The target is an XRE family transcriptional regulator.

Target sequence: MSKEQFSFNKGWSQVKNGDISECRAKLMAALGINTRMAFLNRLKGEVEPKVSEAKAIEAVFAEYGIKQVWGGV

Starting minibinder: SLGESFSDSERDDAIRTLELYAGFDASQLRSMIRRRDRSSSDFADLLAIYNRFKDDGNPPFRRLARAAQIVASAILQ

Predicted starting complex, target first:
């Protein structure tokens, strides 16, 4: 099973520098995680997201006008 | 390895990478380098990032691990 499809690095790489801190905080809140390592593991696609988590992640990126979220690894 | 020396330019690039990708505070990282502060959870996170991703097959994660290597090495000097 490809980890690329679970990674949101594609969306992450499009976030403007001035938005990165806010976006990271929203993504961590949406996923219920509170450590850098948990965030990086999710970003890389080490964890298959639940459907609810995937929709929440997509909703966060949509706030920043980003529609192509998954992959980039 | 954590024993290597890196240029000022490499260190600045590494700090920015850690700031952008992993949410480190650049001022705090520079303070830790100056004070050789190995006691903070931020230092533990640098080691974790280095060890987790140093052999990763994906370029963005290898770059993050190298950034962690550079800053951790500077703290350990």
């Amino acid at each position: 099973m490809s980890k690329e499809q679970f990674s949101f690095n594609k969306g992450w790489s499009q976030v403007k520098n001035g938005d990165i801190s806010e976006c990271r905080a929203k993504l961590m809140a949406a996923l219920g995680i509170n450590t850098r390592m948990a965030f990086l593991n999710r970003l890389k696609g080490e964890v298959e997201p639940k459907v609810s988590e995937a929709k929440a992640i997509e909703a966060v990126f949509a706030e920043y006008g980003i529609k192509q979220v998954w992959g980039g690894v | 390895s954590l024993g290597e020396s890196f240029s000022d330019s490499e260190r600045d690039d590494a700090i920015r990478t850690l700031e952008l990708y992993a949410g480190f505070d650049a001022s705090q990282l520079r303070s830790m380098i100056r004070r050789r502060d190995r006691s903070s959870s931020d230092f533990a996170d640098l080691l974790a990032i280095y060890n987790r991703f140093k052999d990763d097959g994906n370029p963005p994660f290898r770059r993050l691990a190298r950034a962690a290597q550079i800053v951790a090495s500077a703290i350990l000097q």

All structures and binding effects described here were computed rather than measured, so however plausible, they remain predictions.

Once L20F, Y21R and R52H were made, the binder was predicted to grip the target far more loosely than its parent, the starting design. In helix 1, F20 lost leucine's contact with target N17. R21 reached the backbone of target W12 but gave up tyrosine's hydrogen bond to N9 and its contact with L43. In helix 3, H52 traded target M37 and N41 for a backbone hydrogen bond with K44. No single mutation could be blamed.

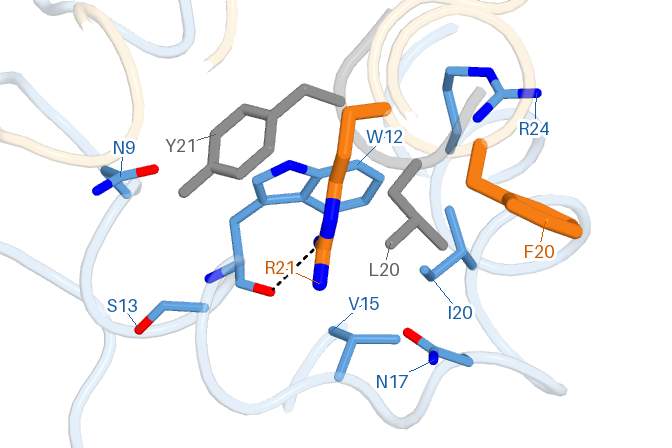
Binder Y21R and L20F near target N9, W12, N17 and I20, with old side chains gray, new ones orange and target residues blue. These views use one predicted model apiece and draw its polar contacts as dashes; a bond that most other predictions lack is treated as absent in the text.

The G23E candidate showed diminished binding in the model. This loop glycine had only grazed target R24 and R36, whereas glutamate formed a salt bridge with R24 and a backbone hydrogen bond with R36. The contacts did not explain the decline, though the loop may have needed glycine's backbone freedom.

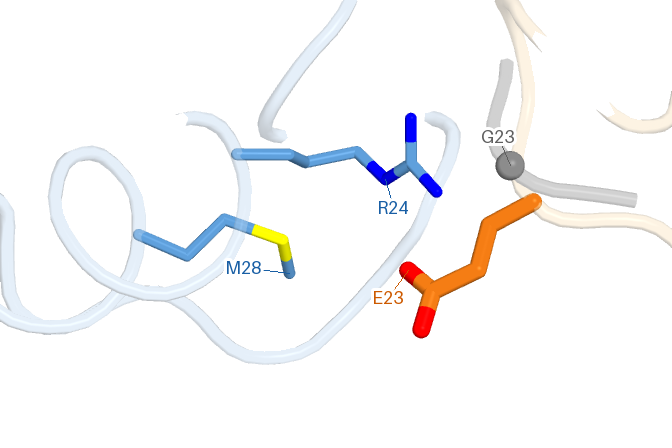
Binder G23E beside target R24 and M28.

The next change combined E19L, G23A and F61Y, and its predicted effect was a far looser hold. L19 stayed marginal to target R24, while A23 lay against it. In helix 4, Y61 hydrogen-bonded to the backbone of target K44 but lost phenylalanine's contact with L43, and binder Y21 slipped from target N9 and L43. The new polar bond may have been poor compensation for lost nonpolar contact.

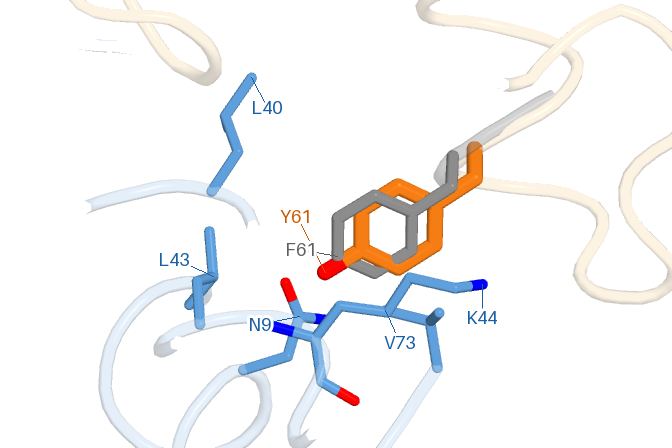
Binder F61Y among target L40, L43, K44 and V73.

With N58I in place, the binder was expected to grip more tightly, and this candidate became the parent. In the loop before helix 4, asparagine had touched target V73; isoleucine touched both V73 and K44. A lysine offers a long hydrocarbon stem as well as a charge, which plausibly suited the nonpolar replacement.

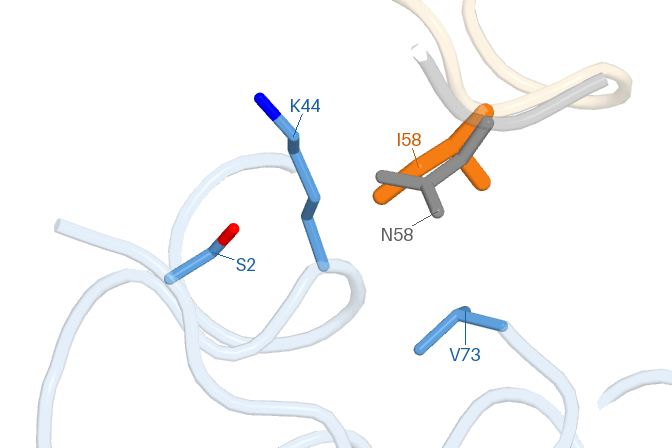
Binder N58I near target K44 and V73.

Mutating the same position again, I58Y, diminished predicted binding. Tyrosine hydrogen-bonded to target N9 and the G72 backbone but left K44, and binder D45 lost some contact with target R36. The new bonds, which must compete with water, apparently did not repay those losses. Isoleucine was retained.

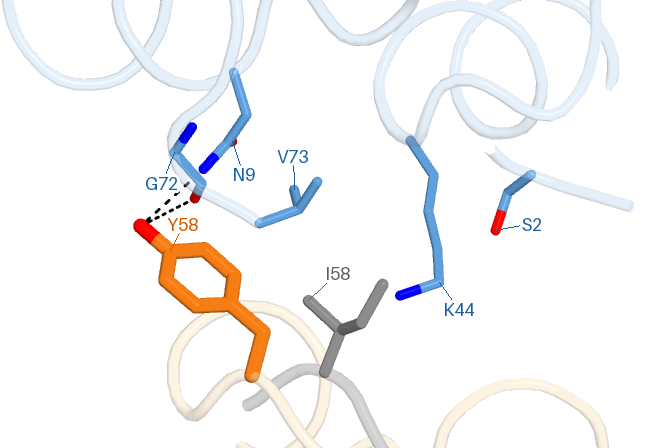
Binder I58Y with target N9, K44, G72 and V73.

For D56W, the computed effect was a looser hold. The loop aspartate had formed a salt bridge with target K44, and tryptophan merely rested against that lysine. Binder Y21 also lost target N9 and L43. A complementary charge seemed more useful here than a large aromatic surface.

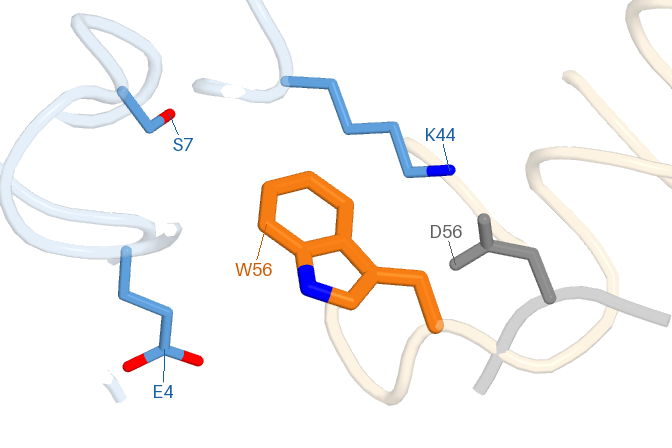
Binder D56W near target E4, S7 and K44.

Once G23A, F53H and F61K were introduced, the predicted grip was far weaker. The complex could not be modelled reliably, so the new contacts were unknown. In the parent, F53 of helix 3 had covered target M37, L40 and K44, and F61 had met L43 and K44. Making both more polar probably undermined this largely nonpolar patch, although the loop mutation may have contributed.

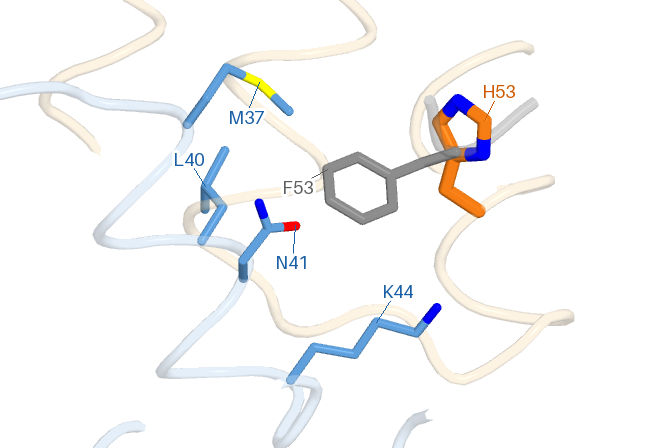
Binder F53H, laid onto the parent's pose, with target M37, L40, N41 and K44.

In the candidate carrying D45Q, P60T and F61S, modelled binding was greatly diminished, and no dependable arrangement emerged. Glutamine removed the charge with which D45, in helix 3, had paired with target R36. Serine removed the ring that had lain against target L43 and K44, while P60 had only brushed N9. Either of the first two losses could have mattered.

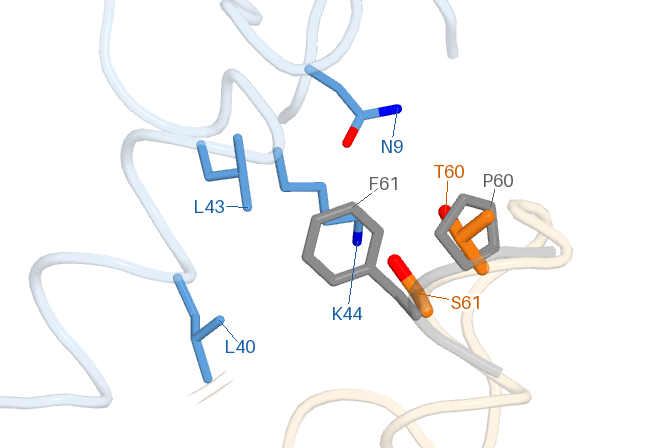
Binder P60T and F61S, laid onto the parent's pose, near target N9, L40, L43 and K44.

The change to F24Y, D45S and D56F gave a far looser predicted hold, again without a trustworthy structure. Loop residue F24 had leaned against target R36, and the aspartates had formed salt bridges with R36 and K44. Removing both negative charges was a likely cause, though it could not be separated from the added hydroxyl at 24.

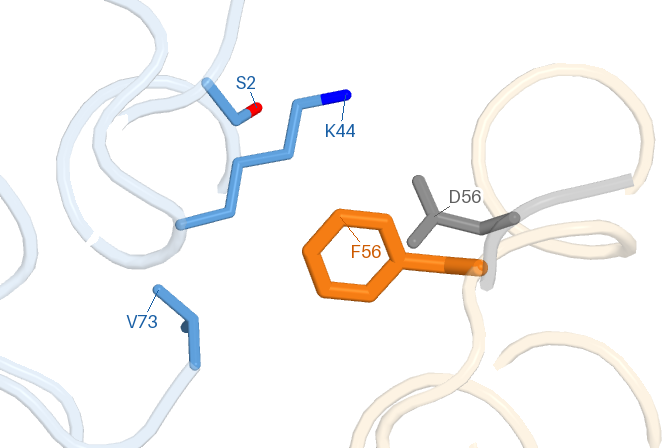
Binder D56F near target S2, K44 and V73.

Once F61E was made alone, the binder was predicted to grip far more loosely. Glutamate still touched target K44, but formed no salt bridge and lost L43. Binder Y21 also let go of target N9 and L43, and I58 of K44. This isolated mutation suggested that position 61 needed a nonpolar side chain, despite the lysine nearby.

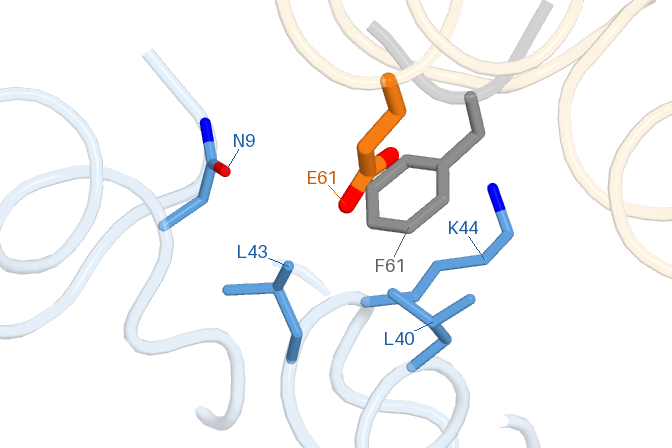
Binder F61E with target N9, L40, L43 and K44.

The R52D mutant showed enhanced binding in the model and became the parent. The helix 3 arginine had touched target M37, hydrogen-bonded to N41 and paired with E46, but it also sat near the like charge of K44. Aspartate made only glancing contact with K44. Meanwhile binder D45 and I49 gained target M37, and A22 gained L40, although I58 lost K44 and V73. Relief of repulsion and a closer fit elsewhere may have outweighed the lost bonds.

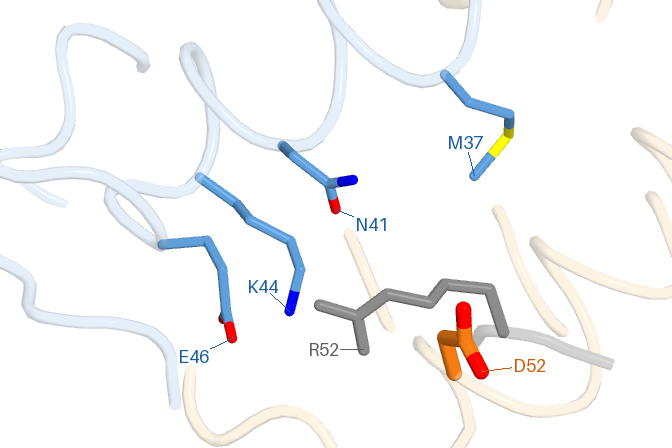
Binder R52D among target M37, N41, K44 and E46.

Next came A22L, F24L and D45A, whose computed effect was a far looser hold, with no reliable placement of the binder. All three original residues had contacted target R36: A22 partly through a backbone hydrogen bond, F24 through nonpolar contact, and D45 through a salt bridge. Reshaping the arginine's surroundings while removing a countercharge probably disrupted this site.

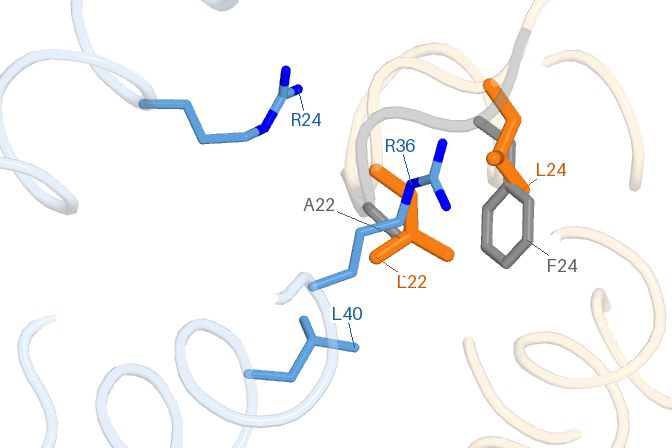
Binder A22L and F24L near target R24, R36 and L40.

With A44S, P60F and F61M, the binder was expected to grip more tightly, and all three passed into the new parent. Binder position 44, in helix 3, had no lasting target contact before or after. P60 had touched target V73, whereas F60 reached N9, W12 and L43. M61 gave up N9 but kept L43 and K44. Binder I58 regained target K44, and Y21 exchanged N9 and L43 for I20. The new ring plausibly covered a hydrophobic surface while flexible methionine made room, but neither mutation was tested alone.

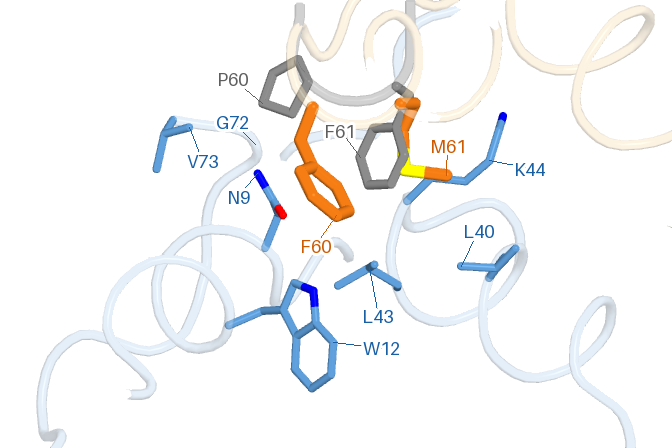
Binder P60F and F61M with target N9, W12, L40, L43 and K44.

The A22D candidate roughly preserved predicted binding and was not carried forward. At the end of helix 1, aspartate kept alanine's backbone hydrogen bond and contact with target R36 and also touched L40, but made no salt bridge. Binder G23 lost its own bond to R36. Gains and losses appeared to balance.

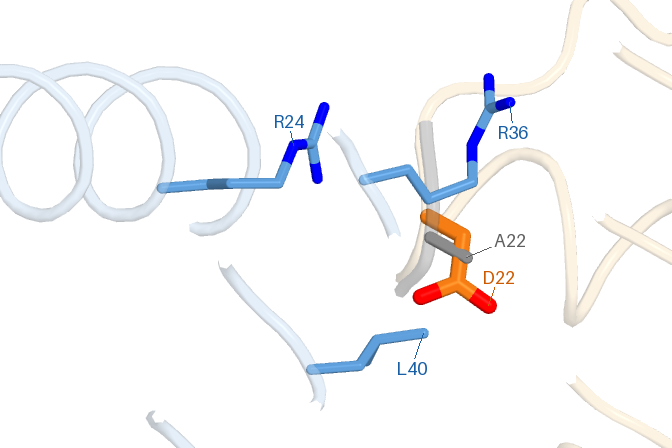
Binder A22D beside target R24, R36 and L40.

For R38Q, the modelled hold was neither appreciably tighter nor looser, and the parent stayed unchanged. Neither side chain at this loop position engaged the target consistently, which probably explained why the charge was dispensable.

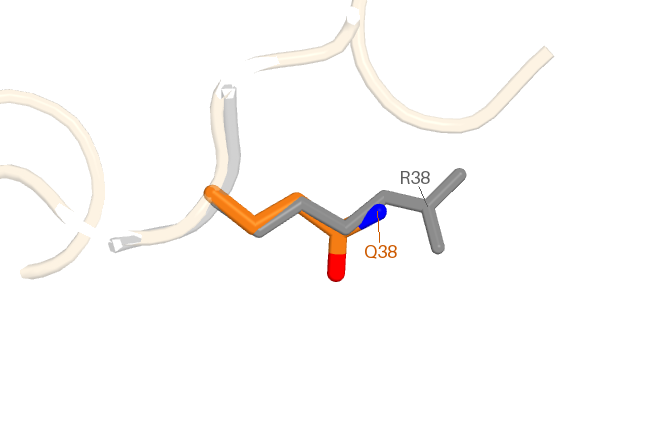
Binder R38Q, with no target residue close enough to be drawn.

Once L64E was made, the predicted grip was far weaker. The helix 4 leucine had rested against target L40, and glutamate made no sustained contact. Binder A22 and G23 also lost interactions with target R36. A charge was probably ill suited to this hydrophobic site and may have unsettled the binder's own core.

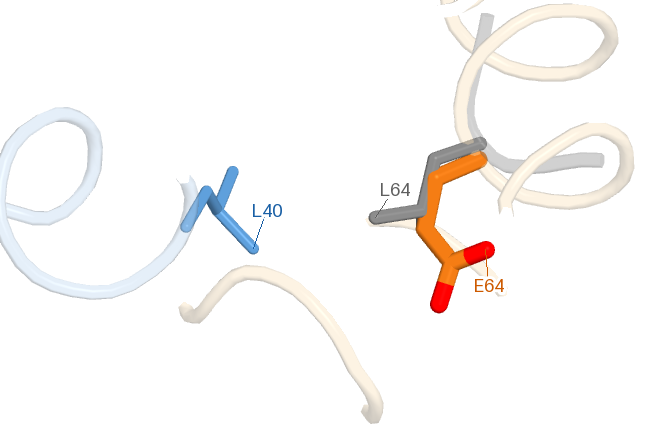
Binder L64E beside target L40.

In the Y21F mutant, computed binding was essentially preserved, and the mutation was not adopted. Phenylalanine kept target I20 but lost W12, while small shifts added contacts elsewhere, including binder M61 with target L40. The tyrosine hydroxyl had already lost its bond to target N9 in this parent, which may explain why removing it mattered little.

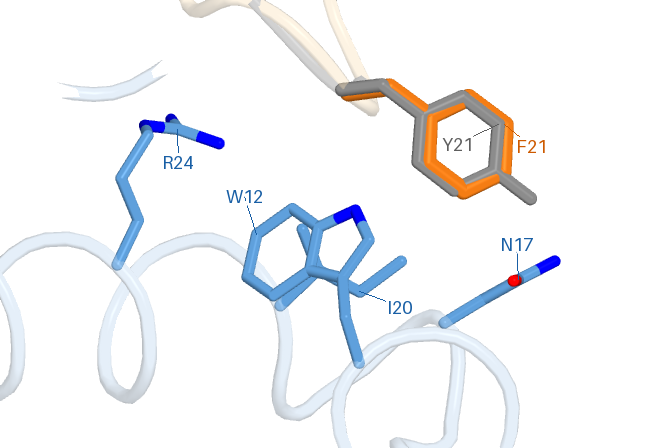
Binder Y21F near target W12, N17, I20 and R24.

The best design overall carried A44S, R52D, N58I, P60F and F61M. It had a confidently modelled interface and was predicted to bind far better than the starting design.

Final sequence: SLGESFSDSERDDAIRTLELYAGFDASQLRSMIRRRDRSSSDFSDLLAIYNDFKDDGIPFMRRLARAAQIVASAILQ

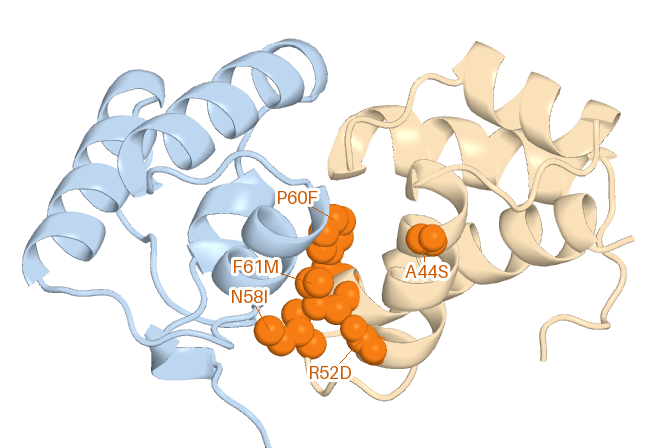
The final complex, with the target pale blue, the binder pale orange and the side chains that differ from the start as orange spheres.

For this target, the predictions favored nonpolar coverage of W12, I20, M37, L40, L43 and the stem of K44. The binder supplied it with aromatic rings at 21, 53 and 60, aliphatic residues at 20, 48, 49, 58 and 64, and methionine at 61, with phenylalanine there in earlier parents. Glutamate at 61 or 64 was strongly disfavored.

Around that surface, the models favored acidic partners for the target's positive charges: binder D42 and D45 for R36, D56 for K44, and aspartate over arginine at nearby 52. Binder A22, G23 and F24 further enclosed target R36, and glycine appeared best retained. Support for D45, F24 and F53 came only from contacts and combined mutations, and D42 was never varied. Tyrosine at 58 and tryptophan at 56 were best avoided, and an added hydrogen bond or salt bridge did not by itself ensure tighter predicted binding.